Substitutions in a nanobody against an anti-sigma factor antagonist

The target is an anti-sigma factor antagonist from unclassified Acidobacteriota.

Target sequence: MMQLAFDEHRDVTIVRVQEAKLTYPVLSSFFSEIRQRVESGARKLVIDLQAVSYLDSASIGCLMDIHRLLQEKGGAVRLSGLQPRVETMISMTGVHKIVPLHRDEGEALEGFSSPGGRAR

Starting nanobody, numbered sequentially: EVQLVESGGGLVQPGGSLRLSCAASGFPFFLYAMYWVRQAPGKGLEWVSEIWAFGNLTKYPQSVRGRFTISRDNAKNTLYLQMNSLRPEDTAVYYCAKPRHLTVFDVLSDDLQVRGQGTLVTVSS

Folding the sequences together gives this model.
Amino acid sequence: MMQLAFDEHRDVTIVRVQEAKLTYPVLSSFFSEIRQRVESGARKLVIDLQAVSYLDSASIGCLMDIHRLLQEKGGAVRLSGLQPRVETMISMTGVHKIVPLHRDEGEALEGFSSPGGRAR
Amino acid sequence: EVQLVESGGGLVQPGGSLRLSCAASGFPFFLYAMYWVRQAPGKGLEWVSEIWAFGNLTKYPQSVRGRFTISRDNAKNTLYLQMNSLRPEDTAVYYCAKPRHLTVFDVLSDDLQVRGQGTLVTVSS
């Protein structure tokens, strides 16, 4: 079972990934846990990657699928706590242009509070 | 530069099966949701199946649910459609398609790209 913790801040669900590597063996559980929350009404997600030091291509694809899942429901996802290596890996794919990256959780949360934020 | 090459079509009897393949190149396949669409003679394009980038989520219209299975192999940049219990109304040219950009998720959008020649499936007794 993948190690995740969930927190709430107002209407934002914070998904804390407690794995050093977010890679193929854990991705089905990761996606399934998030899908369950979205089906139960979650619309604004911050995925906290501060413990994560490595991603693979499958995990980046999974992040795109999480984005698609939220977009279908009128919601949005943001990433926070990115270590420099992880930020570089995601940015090389162009995914950062679609899924906002933040080093600071507060910045990610503020993104949902701004006028014109994606999920309300 | 983007190429989608379909194969695996043919003539089958009602109740038969076929497996279609789509070889993709020229884009980061593993980031994109992918689609099968079909065009029956004299008809417009019809959405047949959707699979998300990681491959854990698939969608089908009622007309094919339970009979068709979409899958993908991201290591081989290949999309598949397993078609079982085929019916004469499944006769069509089948195409794989990708969204133009990562931000496009609407299967009925003008931004859904059909790039190949397609593969003909004929279901006839």
């Amino acid at each position: 079972m993948m190690q995740l913790a969930f927190d709430e801040h107002r209407d934002v669900t914070i998904v804390r990934v407690q794995e050093a590597k977010l890679t193929y063996p854990v991705l089905s559980s990761f996606f399934s846990e998030i899908r369950q929350r979205v089906e139960s009404g979650a619309r604004k997600l911050v995925i906290d990657l501060q413990a994560v030091s490595y991603l693979d291509s499958a995990s980046i694809g999974c992040l795109m699928d999480i984005h698609r899942l939220l977009q279908e429901k009128g919601g949005a996802v943001r990433l926070s706590g990115l270590q420099p290596r992880v930020e570089t890996m995601i940015s090389m794919t162009g995914v950062h242009k679609i899924v906002p990256l933040h080093r600071d959780e507060g910045e990610a949360l503020e993104g949902f509070s701004s006028p014109g934020g994606r999920a309300r | 530069e983007v190429q989608l090459v379909e194969s695996g079509g043919g003539l089958v009897q009602p109740g038969g099966s076929l497996r279609l393949s789509c070889a993709a190149s020229g884009f980061p396949f593993f980031l994109y949701a992918m689609y099968w669409v079909r065009q029956a003679p004299g008809k417009g394009l019809e959405w047949v199946s959707e699979i998300w980038a990681f491959g854990n989520l698939t969608k089908y219209p009622q007309s094919v649910r339970g009979r068709f299975t979409i899958s993908r192999d991201n290591a081989k940049n290949t999309l598949y459609l397993q078609m079982n219990s085929l019916r004469p109304e499944d006769t069509a040219v089948y195409y794989c398609a990708k969204p133009r950009h990562l931000t496009v998720f609407d299967v009925l959008s003008d931004d859904l790209q059909v790039r190949g020649q397609g593969t003909l499936v004929t279901v006839s007794s």

Every structure and every statement about binding below comes from computation, not from experiment.

The first variant assessed is F30M/Y35M, in the nanobody's CDR1, and it is predicted to bind less strongly than the starting design, which remains the incumbent. Met30 lies against target Ser57 as Phe30 does, and position 35 makes no steady contact with the target as either tyrosine or methionine. A close approach of like charges, binder Glu50 and target Glu72, even disappears. The contacts do not explain the loss, and it cannot be assigned to either substitution.

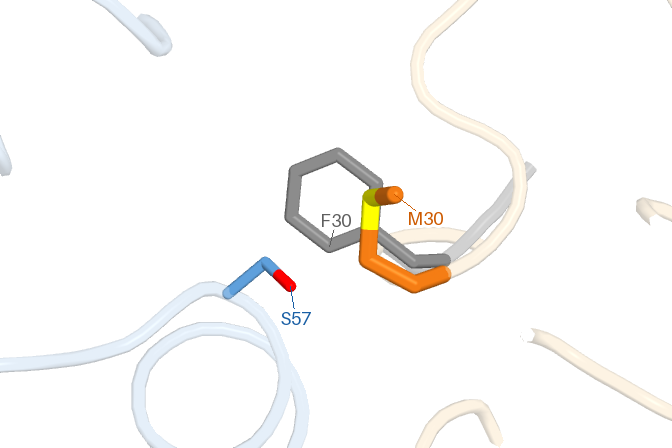
F30M beside target Ser57, with the old side chain in gray, the new one in orange and the target in blue. Throughout, dashed lines are the polar contacts of just the one model drawn; a bond that most other predictions lack is treated as absent in the text.

F30H likely disfavors complex formation, and by a wide margin. His30 still meets target Ser57. Elsewhere, binder Leu31 gains contact with target Met64, while binder Phe105 loses target Gln71. Histidine keeps an aromatic ring but is smaller and more polar than phenylalanine, which suggests that this site prefers a broad nonpolar face.

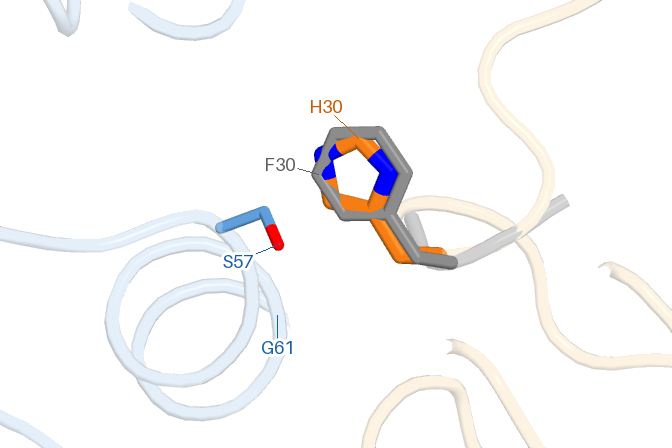
F30H with target Ser57 and Gly61.

All told, the F54L variant is predicted to bind the target more strongly, and it becomes the incumbent. In CDR2, Phe54 rests against target Tyr24, Leu27, Ser28 and Cys62. Leu54 keeps Leu27 and Cys62, gives up Tyr24 and Ser28, and reaches target Phe31, while the backbone hydrogen bond to target Asp65 persists. Binder Leu31 also picks up target Met64. The smaller, branched side chain probably fits this largely nonpolar patch of helical surface better than a flat ring does.

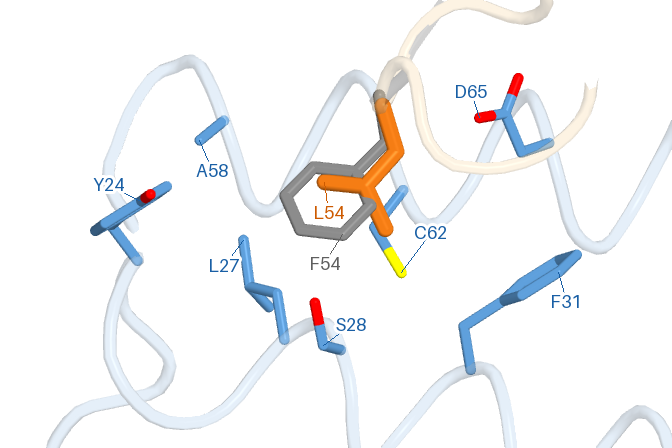
F54L among target Tyr24, Leu27, Ser28, Phe31, Ala58, Cys62 and Asp65.

Binding is next assessed for A53K/G55R, which is predicted to bind far less strongly than the incumbent and is set aside. Binder Ala53 sits against target Gly61 and makes a backbone hydrogen bond to Asp65, whereas binder Gly55 has no steady partner. The variant cannot be placed reliably on the target, so its contacts are unknown. A long lysine may not fit where a methyl group meets a helix, but the arginine could also be responsible.

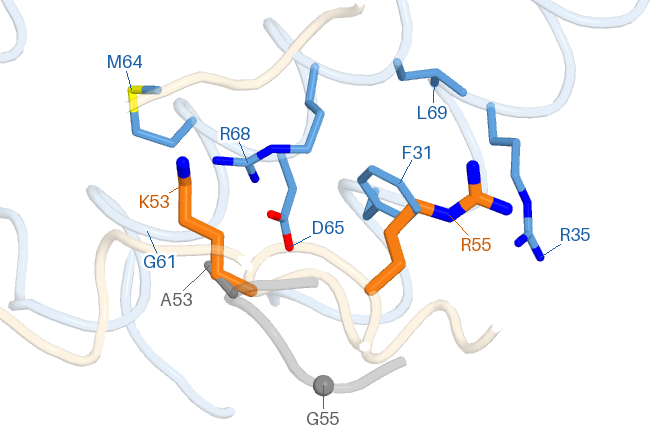
A53K/G55R laid onto the earlier design's pose, with target Phe31, Arg35, Gly61, Met64, Asp65, Arg68 and Leu69.

A53L is expected to disfavor complex formation severely. Again no reliable bound arrangement emerges to replace the one in which Ala53 meets target Gly61 and Asp65. This time position 53 changes alone and no charge is added, so size is the likely cause. A glycine lets a partner come very close to a helix, and a side chain much larger than alanine presumably prevents that approach.

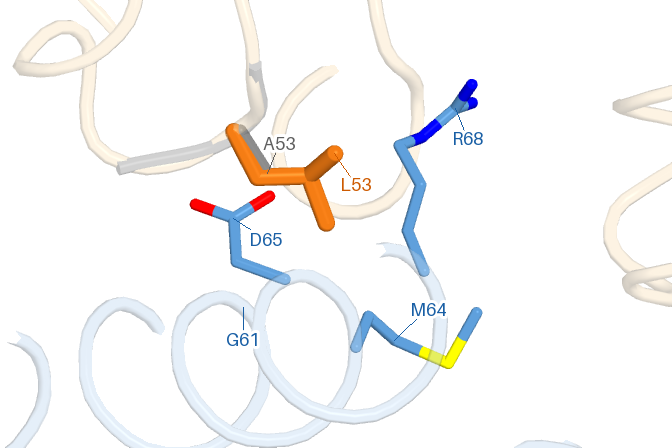
A53L with target Gly61, Met64, Asp65 and Arg68.

Overall, the A33L variant is predicted to bind about as well as the incumbent, so Ala33 stays. Either side chain at this CDR1 position lies against target Arg68, and the contact between binder Leu31 and target Met64 is lost. There appears to be room for a leucine here, but no net reward for the extra nonpolar surface.

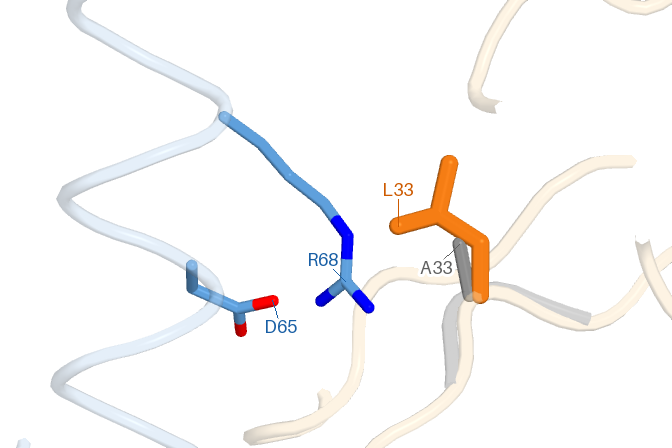
A33L with target Asp65 and Arg68.

Assessed for binding, the F105T variant is computed to hold the target about as strongly as the incumbent does, and it is not adopted. Phe105, in CDR3, leans on target Gln71, whereas Thr105 has no lasting contact. The meeting of an aromatic ring with this polar side chain seems to contribute little.

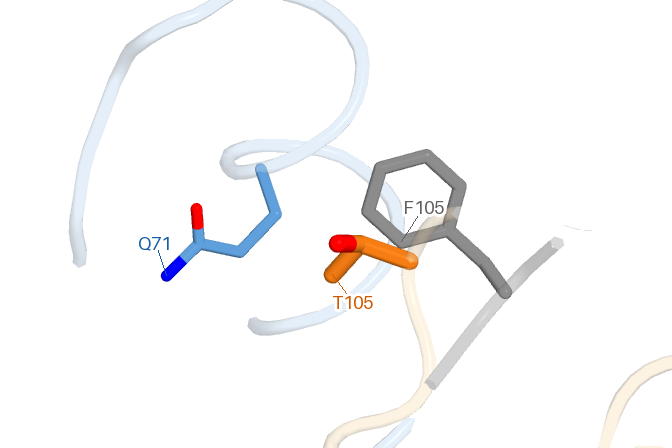
F105T with target Gln71.

F30M/A33Y likely disfavors complex formation to a large degree. Met30 keeps the contact with target Ser57, and Tyr33 keeps that with Arg68, but binder Lys59 now lies close to target Arg68, bringing positive charges together. That repulsion, the bulk of the tyrosine and the loss of the Phe30 ring are all possible causes. Both variants containing F30M fare worse than their incumbents, although neither tests it alone.

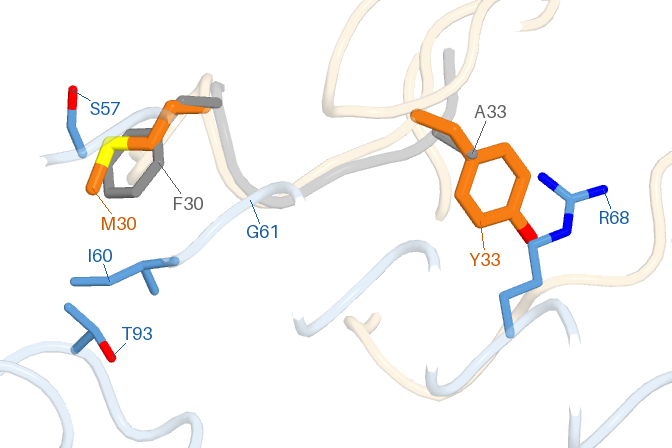
F30M/A33Y with target Ser57, Ile60, Gly61, Arg68 and Thr93.

On balance, the G55S/L57I variant is predicted to bind much as the incumbent does, and it is not carried forward. Ser55 grazes target Asp65, where glycine has no steady contact, and Ile57 lies against target Phe31 as Leu57 does. Nearby, binder Leu54 gains target Ala58 and Gly61, and binder Asn56 gains Phe31. These additional contacts bring no clear computed benefit.

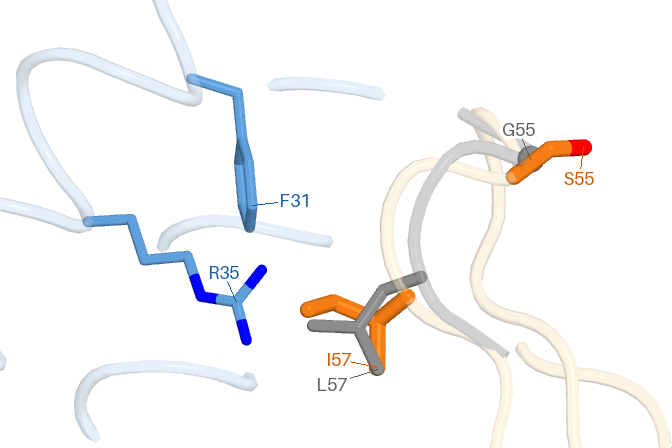
G55S/L57I with target Phe31 and Arg35.

When N56L/F105T is assessed, it is predicted to bind more strongly than the incumbent, and both substitutions join F54L. In CDR2, Asn56 forms a hydrogen bond to target Ser28, which Leu56 exchanges for close packing against Ser28 and Phe31. Thr105 again gives up target Gln71, and binder Leu102 gains a backbone hydrogen bond to target Arg68. Because F105T alone makes little difference in the same background, N56L is the probable source of the gain. Covering the target's aromatic ring with leucine may be worth more than a hydrogen bond for which water can compete.

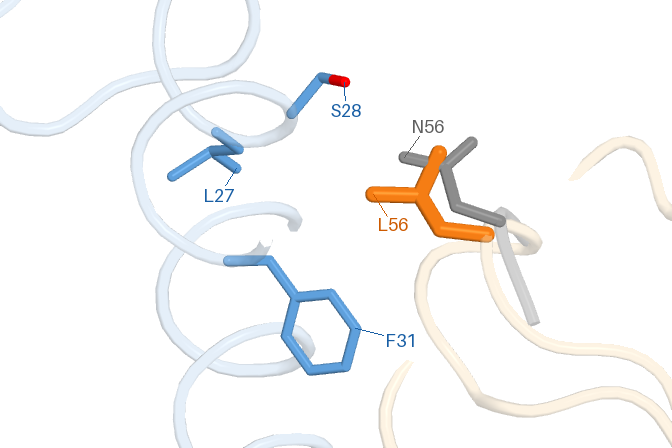
N56L with target Leu27, Ser28 and Phe31.

L57I/T103S likely favors complex formation, and this variant becomes the incumbent. Binder Leu57, which in the preceding design rests only on target Arg35, gives way to an isoleucine that reaches both Arg35 and Phe31. In CDR3, Thr103 brushes target His67 and Ile98, while Ser103 keeps only a faint contact with Ile98. Branching nearer the backbone may help isoleucine cover Phe31 alongside binder Leu56. However, neither substitution is tested alone, and L57I brings no gain in its earlier pairing with G55S, so the credit stays with the pair.

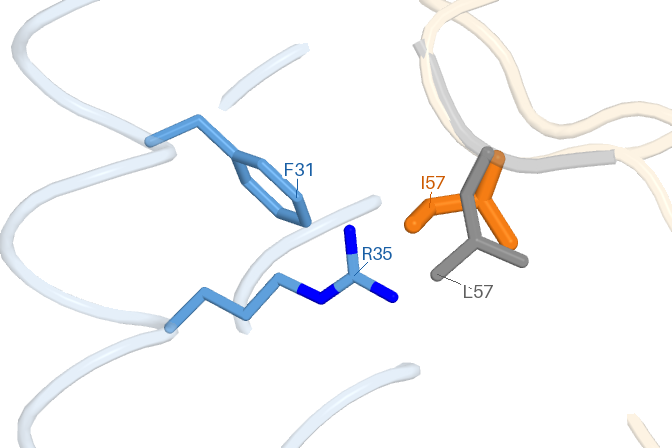
L57I with target Phe31 and Arg35.

All told, the Y32E variant is modelled as binding with little difference, and Tyr32 is retained. Tyrosine and glutamate at this CDR1 position both make only glancing contact with target Arg68. Although the new charge complements the arginine, no salt bridge appears, perhaps because the position is too peripheral.

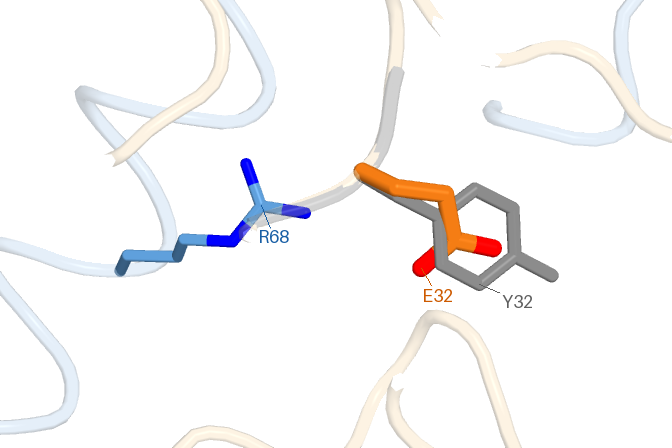
Y32E with target Arg68.

For L31W, the assessment predicts binding about as strong as the incumbent's, so the leucine stays. Binder Leu31 nestles against target Ile60 and Val95 and makes a backbone hydrogen bond to Arg68. Trp31 keeps Ile60, meets Thr93 in place of Val95, and replaces the bond to Arg68 with hydrogen bonds to the backbone and side chain of target Ser57. Binder Phe30 gains target Ala58, binder Leu54 regains target Phe31, and binder Ser103 takes over from Leu102 against target Ile98. The large ring seems to be accommodated, with gains and losses roughly cancelling.

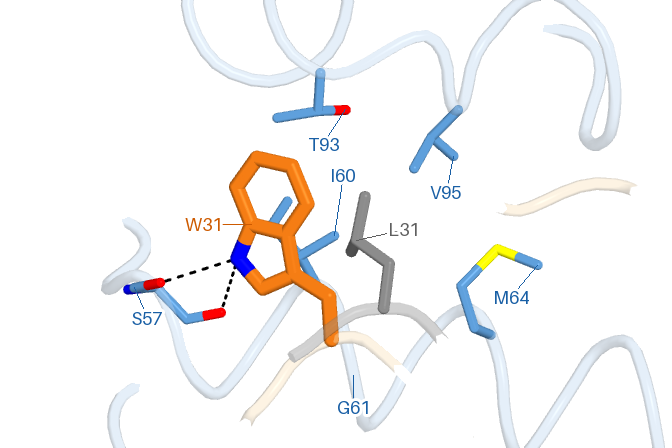
L31W with target Ser57, Ile60, Gly61, Met64, Thr93 and Val95.

L31E likely disfavors complex formation. Glu31 still touches target Ile60 but loses Val95 and the backbone hydrogen bond to Arg68, and renewed contact between binder Leu54 and target Phe31 does not compensate. A carboxylate probably pays for shedding water beside these nonpolar target residues, a reading consistent with the tolerance of both leucine and tryptophan.

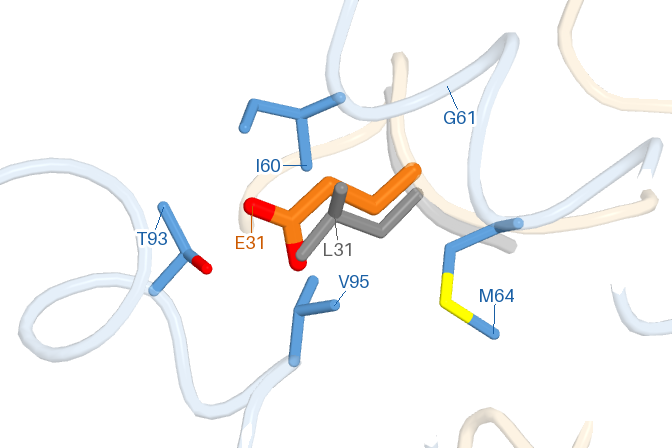
L31E with target Ile60, Gly61, Met64, Thr93 and Val95.

Taken as a whole, the L31F/I57L variant is predicted to bind the target far more weakly. The binder's new Phe31 keeps target Ile60 and the backbone hydrogen bond to Arg68, and exchanges Val95 for Thr93. Binder Leu57 holds target Arg35 but loses the target's Phe31. That loss agrees with a preference for isoleucine at position 57 in this background, but the substitutions are not separated, and such modest contact changes do not readily explain so large a drop.

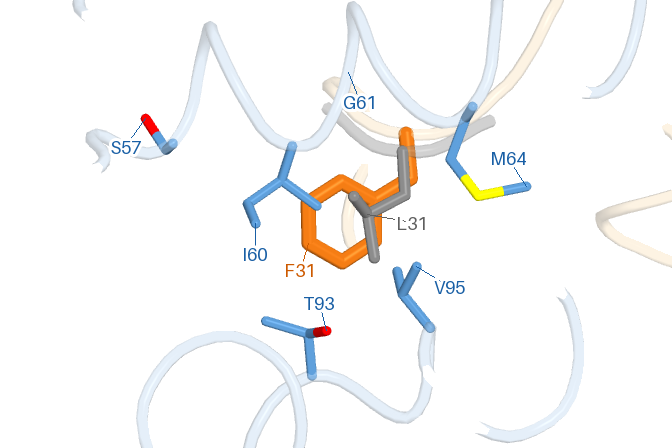
L31F with target Ser57, Ile60, Gly61, Met64, Thr93 and Val95.

The best design of the series is therefore F54L/N56L/L57I/T103S/F105T. It is predicted to bind far more strongly than the starting nanobody, and its interface is modelled with confidence.

Final sequence: EVQLVESGGGLVQPGGSLRLSCAASGFPFFLYAMYWVRQAPGKGLEWVSEIWALGLITKYPQSVRGRFTISRDNAKNTLYLQMNSLRPEDTAVYYCAKPRHLSVTDVLSDDLQVRGQGTLVTVSS

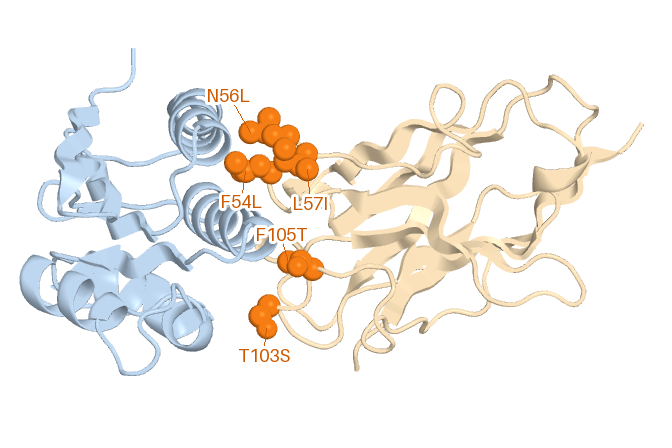
The whole final complex, with the target in pale blue, the nanobody in pale orange and the side chains that differ from the start as orange spheres.

The predictions favor a binder that covers the target's helices with well-fitted nonpolar side chains, chiefly from CDR2. Leucine is preferred to phenylalanine at position 54, against target Leu27 and Cys62. Leu56 and Ile57, each adopted as part of a pair, cover target Phe31 and reach Ser28 and Arg35, respectively. Position 53 is best kept as a small alanine against target Gly61, with backbone hydrogen bonds from positions 53 and 54 to Asp65. Binder Trp52 spans target Phe31, Asp65, Arg68, Leu69 and Glu72, binder Lys59 forms a salt bridge with Glu72, and binder Leu102 covers Met64 and Ile98, although no variant tests these three positions.

In CDR1, the predictions favor phenylalanine at position 30 and a hydrophobic residue at 31, where leucine and tryptophan serve about equally. They are largely indifferent to glutamate at 32, leucine at 33 and threonine at 105. They argue against bulk at 53, histidine at 30 and glutamate at 31, and against the combinations F30M/Y35M, F30M/A33Y, A53K/G55R and L31F/I57L.